# Editing a nanobody against ribonuclease P protein component 4

The target was ribonuclease P protein component 4 from a Candidatus Woesearchaeota archaeon.

Target sequence: MVKKYINKLKQKKTALERIDELFKKAKESFNKEPKLSNRHAQLARRIAMKYKVKIPAEFKRRICKNCHAYLVPGRNCRVRTRKGHMVYYCLSCKGFMRVGYKAKL

Starting nanobody, numbered sequentially along the chain: QVQLQESGGGLVQAGGSLRLSCAASGTDFSRVTMGWYRQAPGKERELVAGINIFDDINYADSVKGRFTISRDNAKNTVYLQMNSLKPEDTAVYYCAVRQIILNGDPSYKDYWGQGTQVTVSS

Every structure and outcome here came from computer prediction, and none was measured at the bench.

## CDR1 and the target's Asp20

The first step changed the binder's arginine 31 to phenylalanine. Arg31, in CDR1, had formed a salt bridge with the target's Asp20. The variant was predicted to bind much more weakly than the parent, the best design so far, and no reliable complex emerged. An uncharged ring cannot pair with a carboxylate, which probably explains the loss. The edit was dropped.

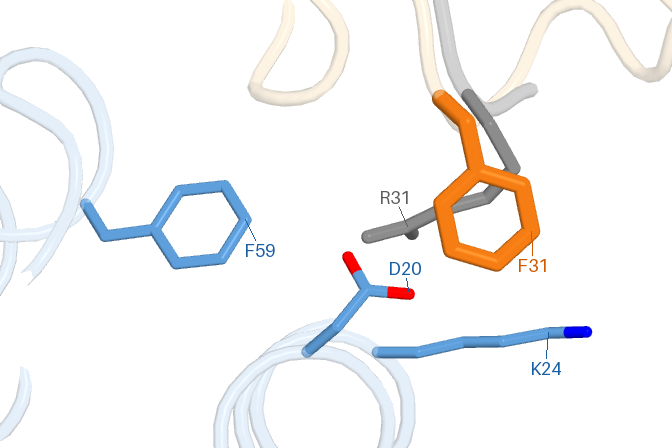
Arginine 31 to phenylalanine, overlaid on the parent's pose near the target's Asp20, Lys24 and Phe59, with the old side chain gray, the new one orange and target residues blue. Here and below, any dashes link polar atoms that lie close in one sampled model; the text follows the consensus of the predictions, so the two can differ.

## CDR3 and the target's C-terminal tail

Two CDR3 edits came next, proline 106 to tyrosine and tyrosine 108 to arginine. Pro106 had rested against the target's Leu16, Lys54 and Pro56, while Tyr108 hydrogen-bonded to its Glu58. The pair was predicted to bind more weakly and was set aside. Tyr106 kept the Pro56 contact and took up a hydrogen bond to Glu58, which Arg108 hardly reached. Elsewhere, the binder's Ile100 left the target's Phe59, and its Leu102 left Leu16. The loop seems to have been unseated, though neither edit can be blamed alone.

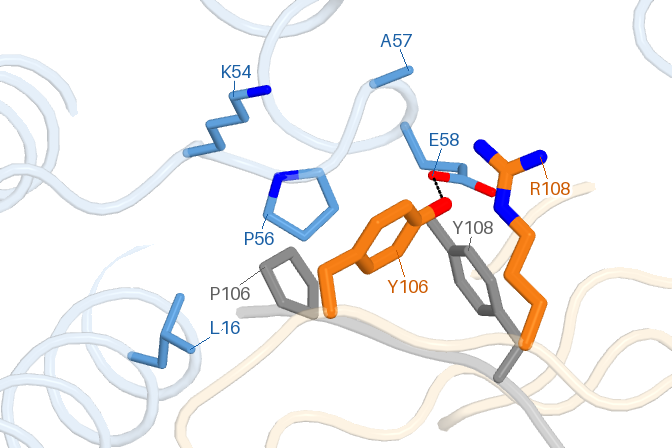
Proline 106 to tyrosine and tyrosine 108 to arginine, with the target's Leu16, Lys54, Pro56 and Glu58.

The following step combined arginine 98 to glutamine with leucine 102 to isoleucine, both in CDR3. Arg98 had lain against the target's last residue, Leu105, and hydrogen-bonded to its backbone. Leu102 had touched the target's Leu16 and Asp20. Predicted binding became far weaker, with no dependable pose to inspect, and the parent stayed. The lost charge or the altered branching could have been responsible, and this step could not separate them.

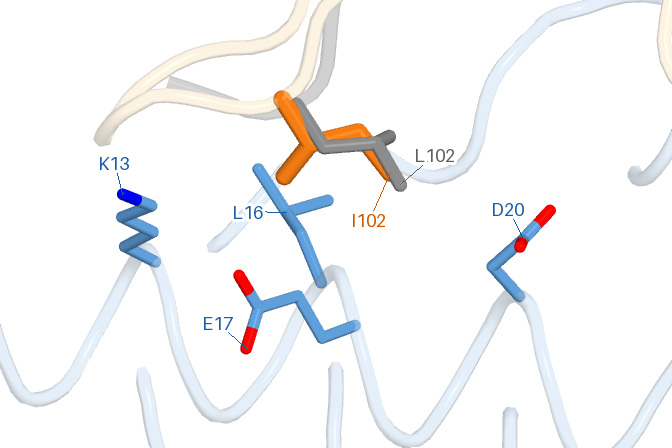
Leucine 102 to isoleucine, overlaid on the parent's pose beside the target's Leu16, Glu17 and Asp20.

Glycine 50 to valine, in CDR2, was then paired with isoleucine 100 to leucine, in CDR3. Gly50 had only grazed the target's Leu105, and Ile100 had sat against its Pro56 and Phe59. This design was predicted to bind more tightly and became the parent. Val50 now pressed against Leu105, while Leu100 kept the same partners as isoleucine. Valine may have filled a gap beside a hydrophobic residue, or leucine may have fitted its patch better, so the credit belongs to the pair.

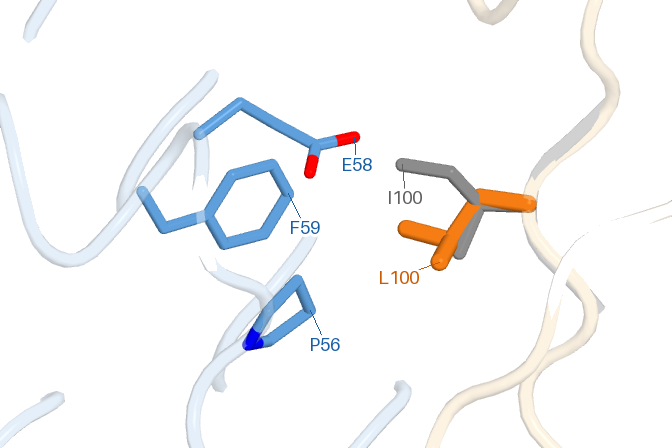
Isoleucine 100 to leucine, with the target's Pro56, Glu58 and Phe59.

Arginine 98 to glutamine was next made alone, replacing the binder side chain that held the target's Leu105 by packing and a backbone hydrogen bond. The variant was predicted to bind much more weakly, could not be placed with confidence, and was discarded. A chain's final residue carries a free carboxylate, which plausibly suits long, positive arginine better than shorter, neutral glutamine. This edit could therefore account for the earlier double variant's loss, leaving the effect of Ile102 unknown.

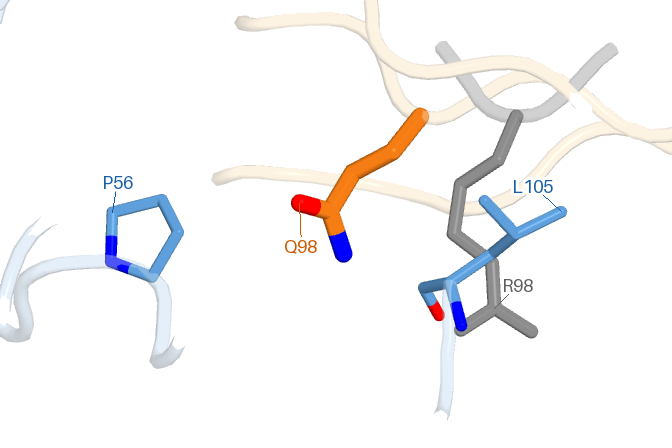
Arginine 98 to glutamine, with the target's Pro56 and Leu105.

## Around the target's Pro56, Glu58 and Phe59

In CDR2, the next edit was phenylalanine 54 to glutamine. The ring had nestled among the target's Phe23, Glu58, Phe59 and Arg62. Weaker binding was predicted, so Phe54 stayed. Gln54 still touched Phe59 and Arg62 and made hydrogen bonds to Arg62 and Tyr70, but it lost Phe23 and Glu58. Polar contacts apparently could not replace a well-fitted ring among aromatic neighbors.

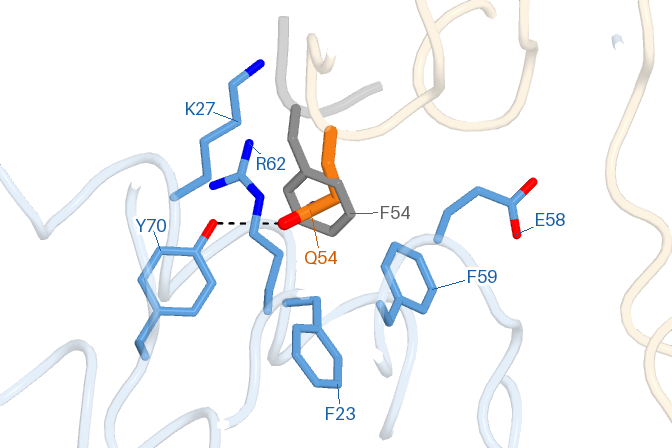
Phenylalanine 54 to glutamine, with the target's Phe23, Glu58, Phe59, Arg62 and Tyr70.

Another step changed only the binder's proline 106 to glutamine, at the spot bordered by the target's Leu16, Lys54 and Pro56. It was predicted to bind far more weakly and was not kept. Like tyrosine before it, glutamine retained only Pro56 of those partners. The binder's Tyr108 also lost its hydrogen bond to the target's Glu58, although Thr33 gained one. Proline probably both fits this surface and fixes the bend of CDR3.

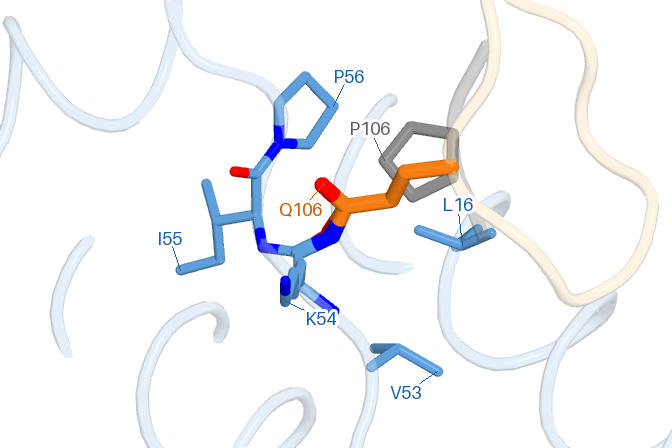
Proline 106 to glutamine, with the target's Leu16, Lys54 and Pro56.

Alanine 96 to valine and tyrosine 108 to glycine followed together in CDR3. Ala96 had touched the target's Leu105, and Tyr108 had hydrogen-bonded to its Glu58. The design was predicted to bind more weakly, and the parent was retained. Val96 still met Leu105, but Gly108 had no lasting partner. Despite new contacts elsewhere, the binder's Leu102 came away from the target's Leu16 and Asp20, and Pro106 from Lys54. Glycine may have loosened the loop, or valine may have crowded its base.

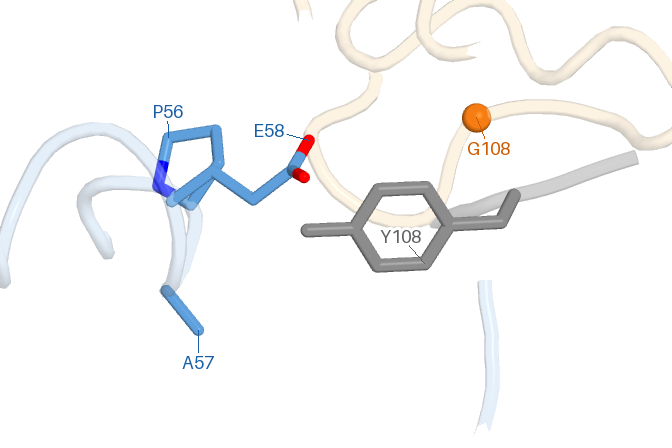
Tyrosine 108 to glycine, with the target's Pro56, Ala57 and Glu58.

The binder's leucine 100 to valine came next, where leucine had covered the target's Pro56 and Phe59. The prediction was for much weaker binding, with no trustworthy arrangement of the two chains, and Leu100 remained. Both isoleucine and leucine had reached this patch, so valine, one carbon smaller, was probably too small to fill it.

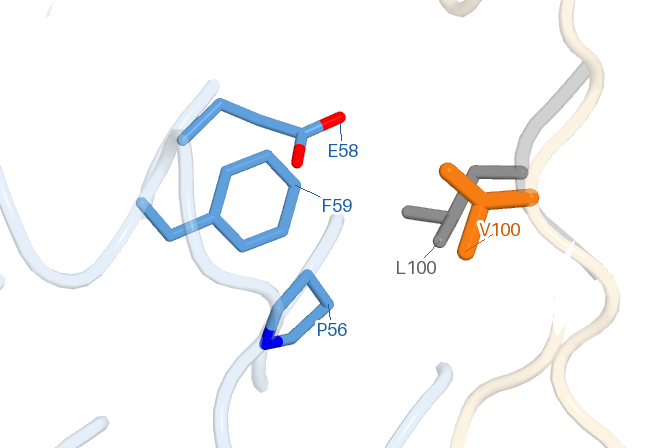
Leucine 100 to valine, with the target's Pro56, Glu58 and Phe59.

Isoleucine 53 to arginine was then tried in CDR2. Ile53 had leaned on the target's Phe59, with its backbone hydrogen-bonded to the target's Lys27. The variant was predicted to bind more tightly and took over as the parent. Arg53 preserved both interactions and added a salt bridge to the target's Asp20 and a hydrogen bond to that residue's backbone. The binder's Arg31 also gained a salt bridge to the target's Glu21. Arginine likely suited the site because its hydrocarbon stem could do isoleucine's job while its charged tip reached an acid.

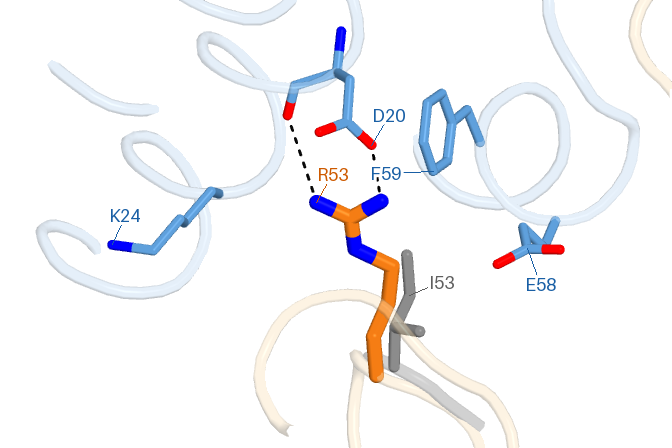
Isoleucine 53 to arginine, with the target's Asp20, Lys24, Glu58 and Phe59.

The next step, tyrosine 108 to isoleucine, again replaced the binder's hydrogen-bonding partner for the target's Glu58. Predicted binding was essentially unchanged, and the edit was not adopted. Ile108 made no persistent contact, but the binder's Arg53 gained a salt bridge to Glu58 while losing its bond to the Asp20 backbone. Tyrosine's hydrogen bond thus seemed replaceable, and its loss alone is unlikely to explain the earlier pairs containing Arg108 or Gly108.

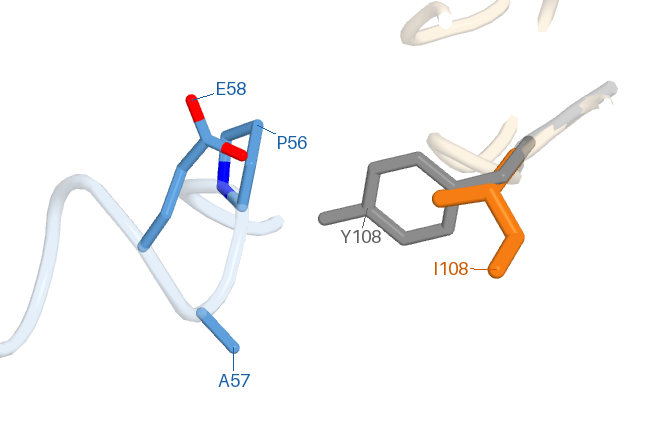
Tyrosine 108 to isoleucine, with the target's Pro56, Ala57 and Glu58.

## The target's first helix and the rim of the interface

Serine 30 to aspartate, in CDR1, was combined with asparagine 58 to threonine, in CDR2. Ser30 had just brushed the target's Lys24, and Asn58 its Lys102 and Ala103. The design was predicted to bind about as tightly as the parent, which stayed. Asp30 formed a salt bridge with Lys24 but also sat near the target's negatively charged Glu28, and Thr58 settled against Ala103. The binder's Arg53 again lost its bond to the Asp20 backbone. Gains and costs may have canceled.

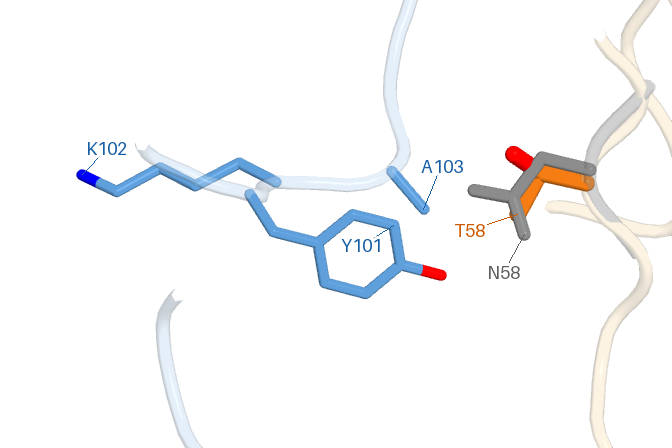
Asparagine 58 to threonine, with the target's Tyr101, Lys102 and Ala103.

The following edit was leucine 102 to tyrosine, in CDR3. In this parent, Leu102 had lain along the target's Leu16, Glu17 and Asp20. Tighter binding was predicted, and the variant became the parent. Tyr102 kept those contacts and added a hydrogen bond to Asp20. This stretch of helix mixes hydrophobic and acidic residues, which probably favors a ring that carries a hydroxyl.

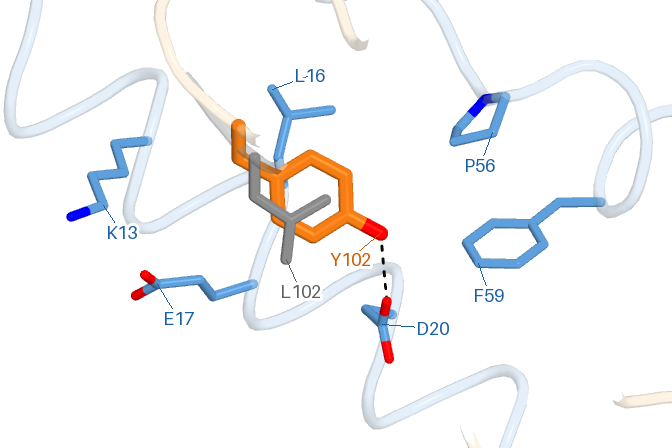
Leucine 102 to tyrosine, with the target's Lys13, Leu16, Glu17 and Asp20.

Aspartate 110 to threonine altered a CDR3 residue that had made no consistent contact with the target. Predicted binding hardly moved, and Asp110 was kept. Thr110 found no partner either, so this position probably contributed little to the interface.

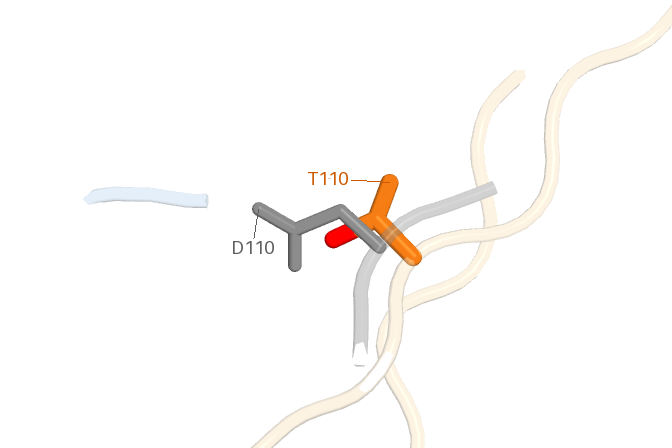
Aspartate 110 to threonine, with no target residue near enough to draw.

Phenylalanine 54 to tryptophan enlarged the binder ring lodged among the target's Phe23, Glu58, Phe59 and Arg62. It was predicted to bind more weakly and was left behind. Trp54 reached the target's Lys27 and hydrogen-bonded to Tyr70, but lost Phe23 and the backbone hydrogen bond to Arg62. Glutamine had likewise gained Tyr70 and lost Phe23, which suggests that a close fit against Phe23 mattered more than extra bulk or hydrogen bonding.

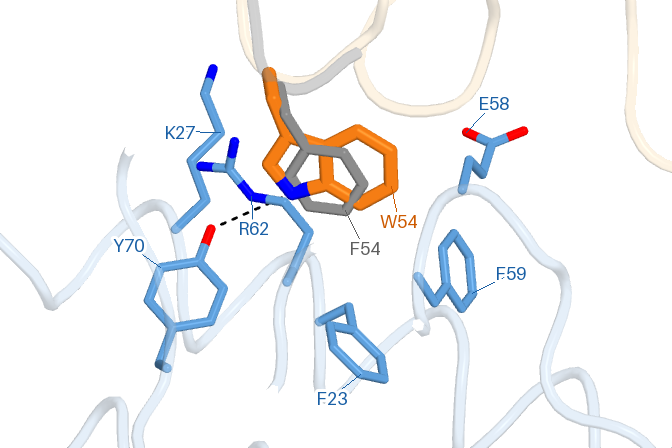
Phenylalanine 54 to tryptophan, with the target's Phe23, Lys27, Phe59, Arg62 and Tyr70.

Serine 30 to valine was made together with aspartate 105 to proline, in CDR3. The binder's Ser30 had skimmed the target's Lys24, and its Asp105 had formed a salt bridge with the target's Lys54. The pair was predicted to bind about as well as the parent and was not carried forward. Val30 lay against Lys24, Pro105 had no stable contact, and the binder's Asn103 gained a hydrogen bond to the target's Lys13. Either the salt bridge was worth little or the new contacts offset its loss.

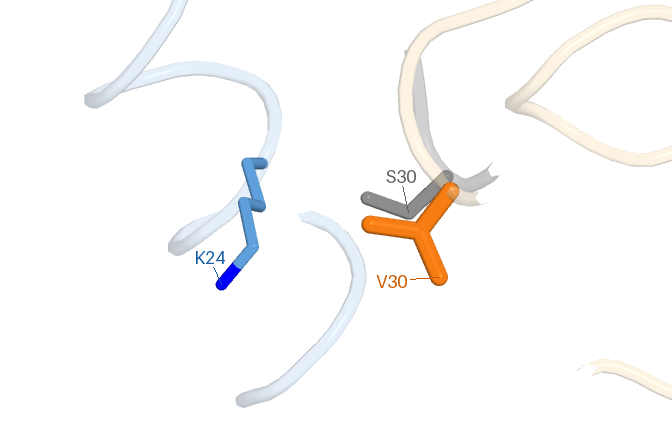
Serine 30 to valine, with the target's Lys24.

## The whole interface

The best design carried glycine 50 to valine, isoleucine 53 to arginine, isoleucine 100 to leucine and leucine 102 to tyrosine. It was predicted to bind much more tightly than the starting nanobody, with a confidently modeled interface.

Final sequence: QVQLQESGGGLVQAGGSLRLSCAASGTDFSRVTMGWYRQAPGKERELVAVINRFDDINYADSVKGRFTISRDNAKNTVYLQMNSLKPEDTAVYYCAVRQLIYNGDPSYKDYWGQGTQVTVSS

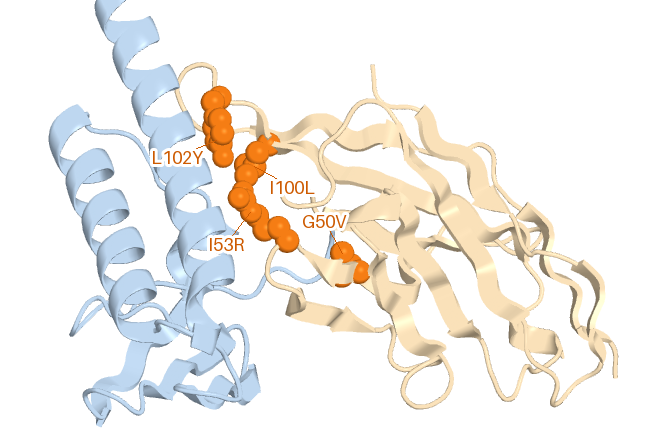
The final complex, with the target pale blue, the binder pale orange and the side chains that differ from the start as orange spheres.

The predictions favored a binder that surrounded the target's Asp20 with positive charges and hydrogen-bond donors, supplied by Arg31, Arg53 and Tyr102. They also favored closely fitted nonpolar side chains beside that acidic patch: the binder's Phe54 against the target's Phe23 and Phe59, Leu100 over Pro56 and Phe59, and Pro106 against Leu16 and Pro56. At the target's terminal Leu105, they favored the binder's Arg98, accompanied by Val50, which was only tested together with Leu100. The binder's Asp55 and Asp56 paired with the target's Lys27 and Arg62 but were never varied.

The binder's positions 30, 58, 105, 108 and 110 accepted some replacements with little predicted effect, and a new contact did not guarantee a gain. The edits to avoid, on these predictions, were those that removed the arginine at 31 or 98, shrank the side chain at 100, replaced the proline at 106, or made position 54 polar or larger than phenylalanine.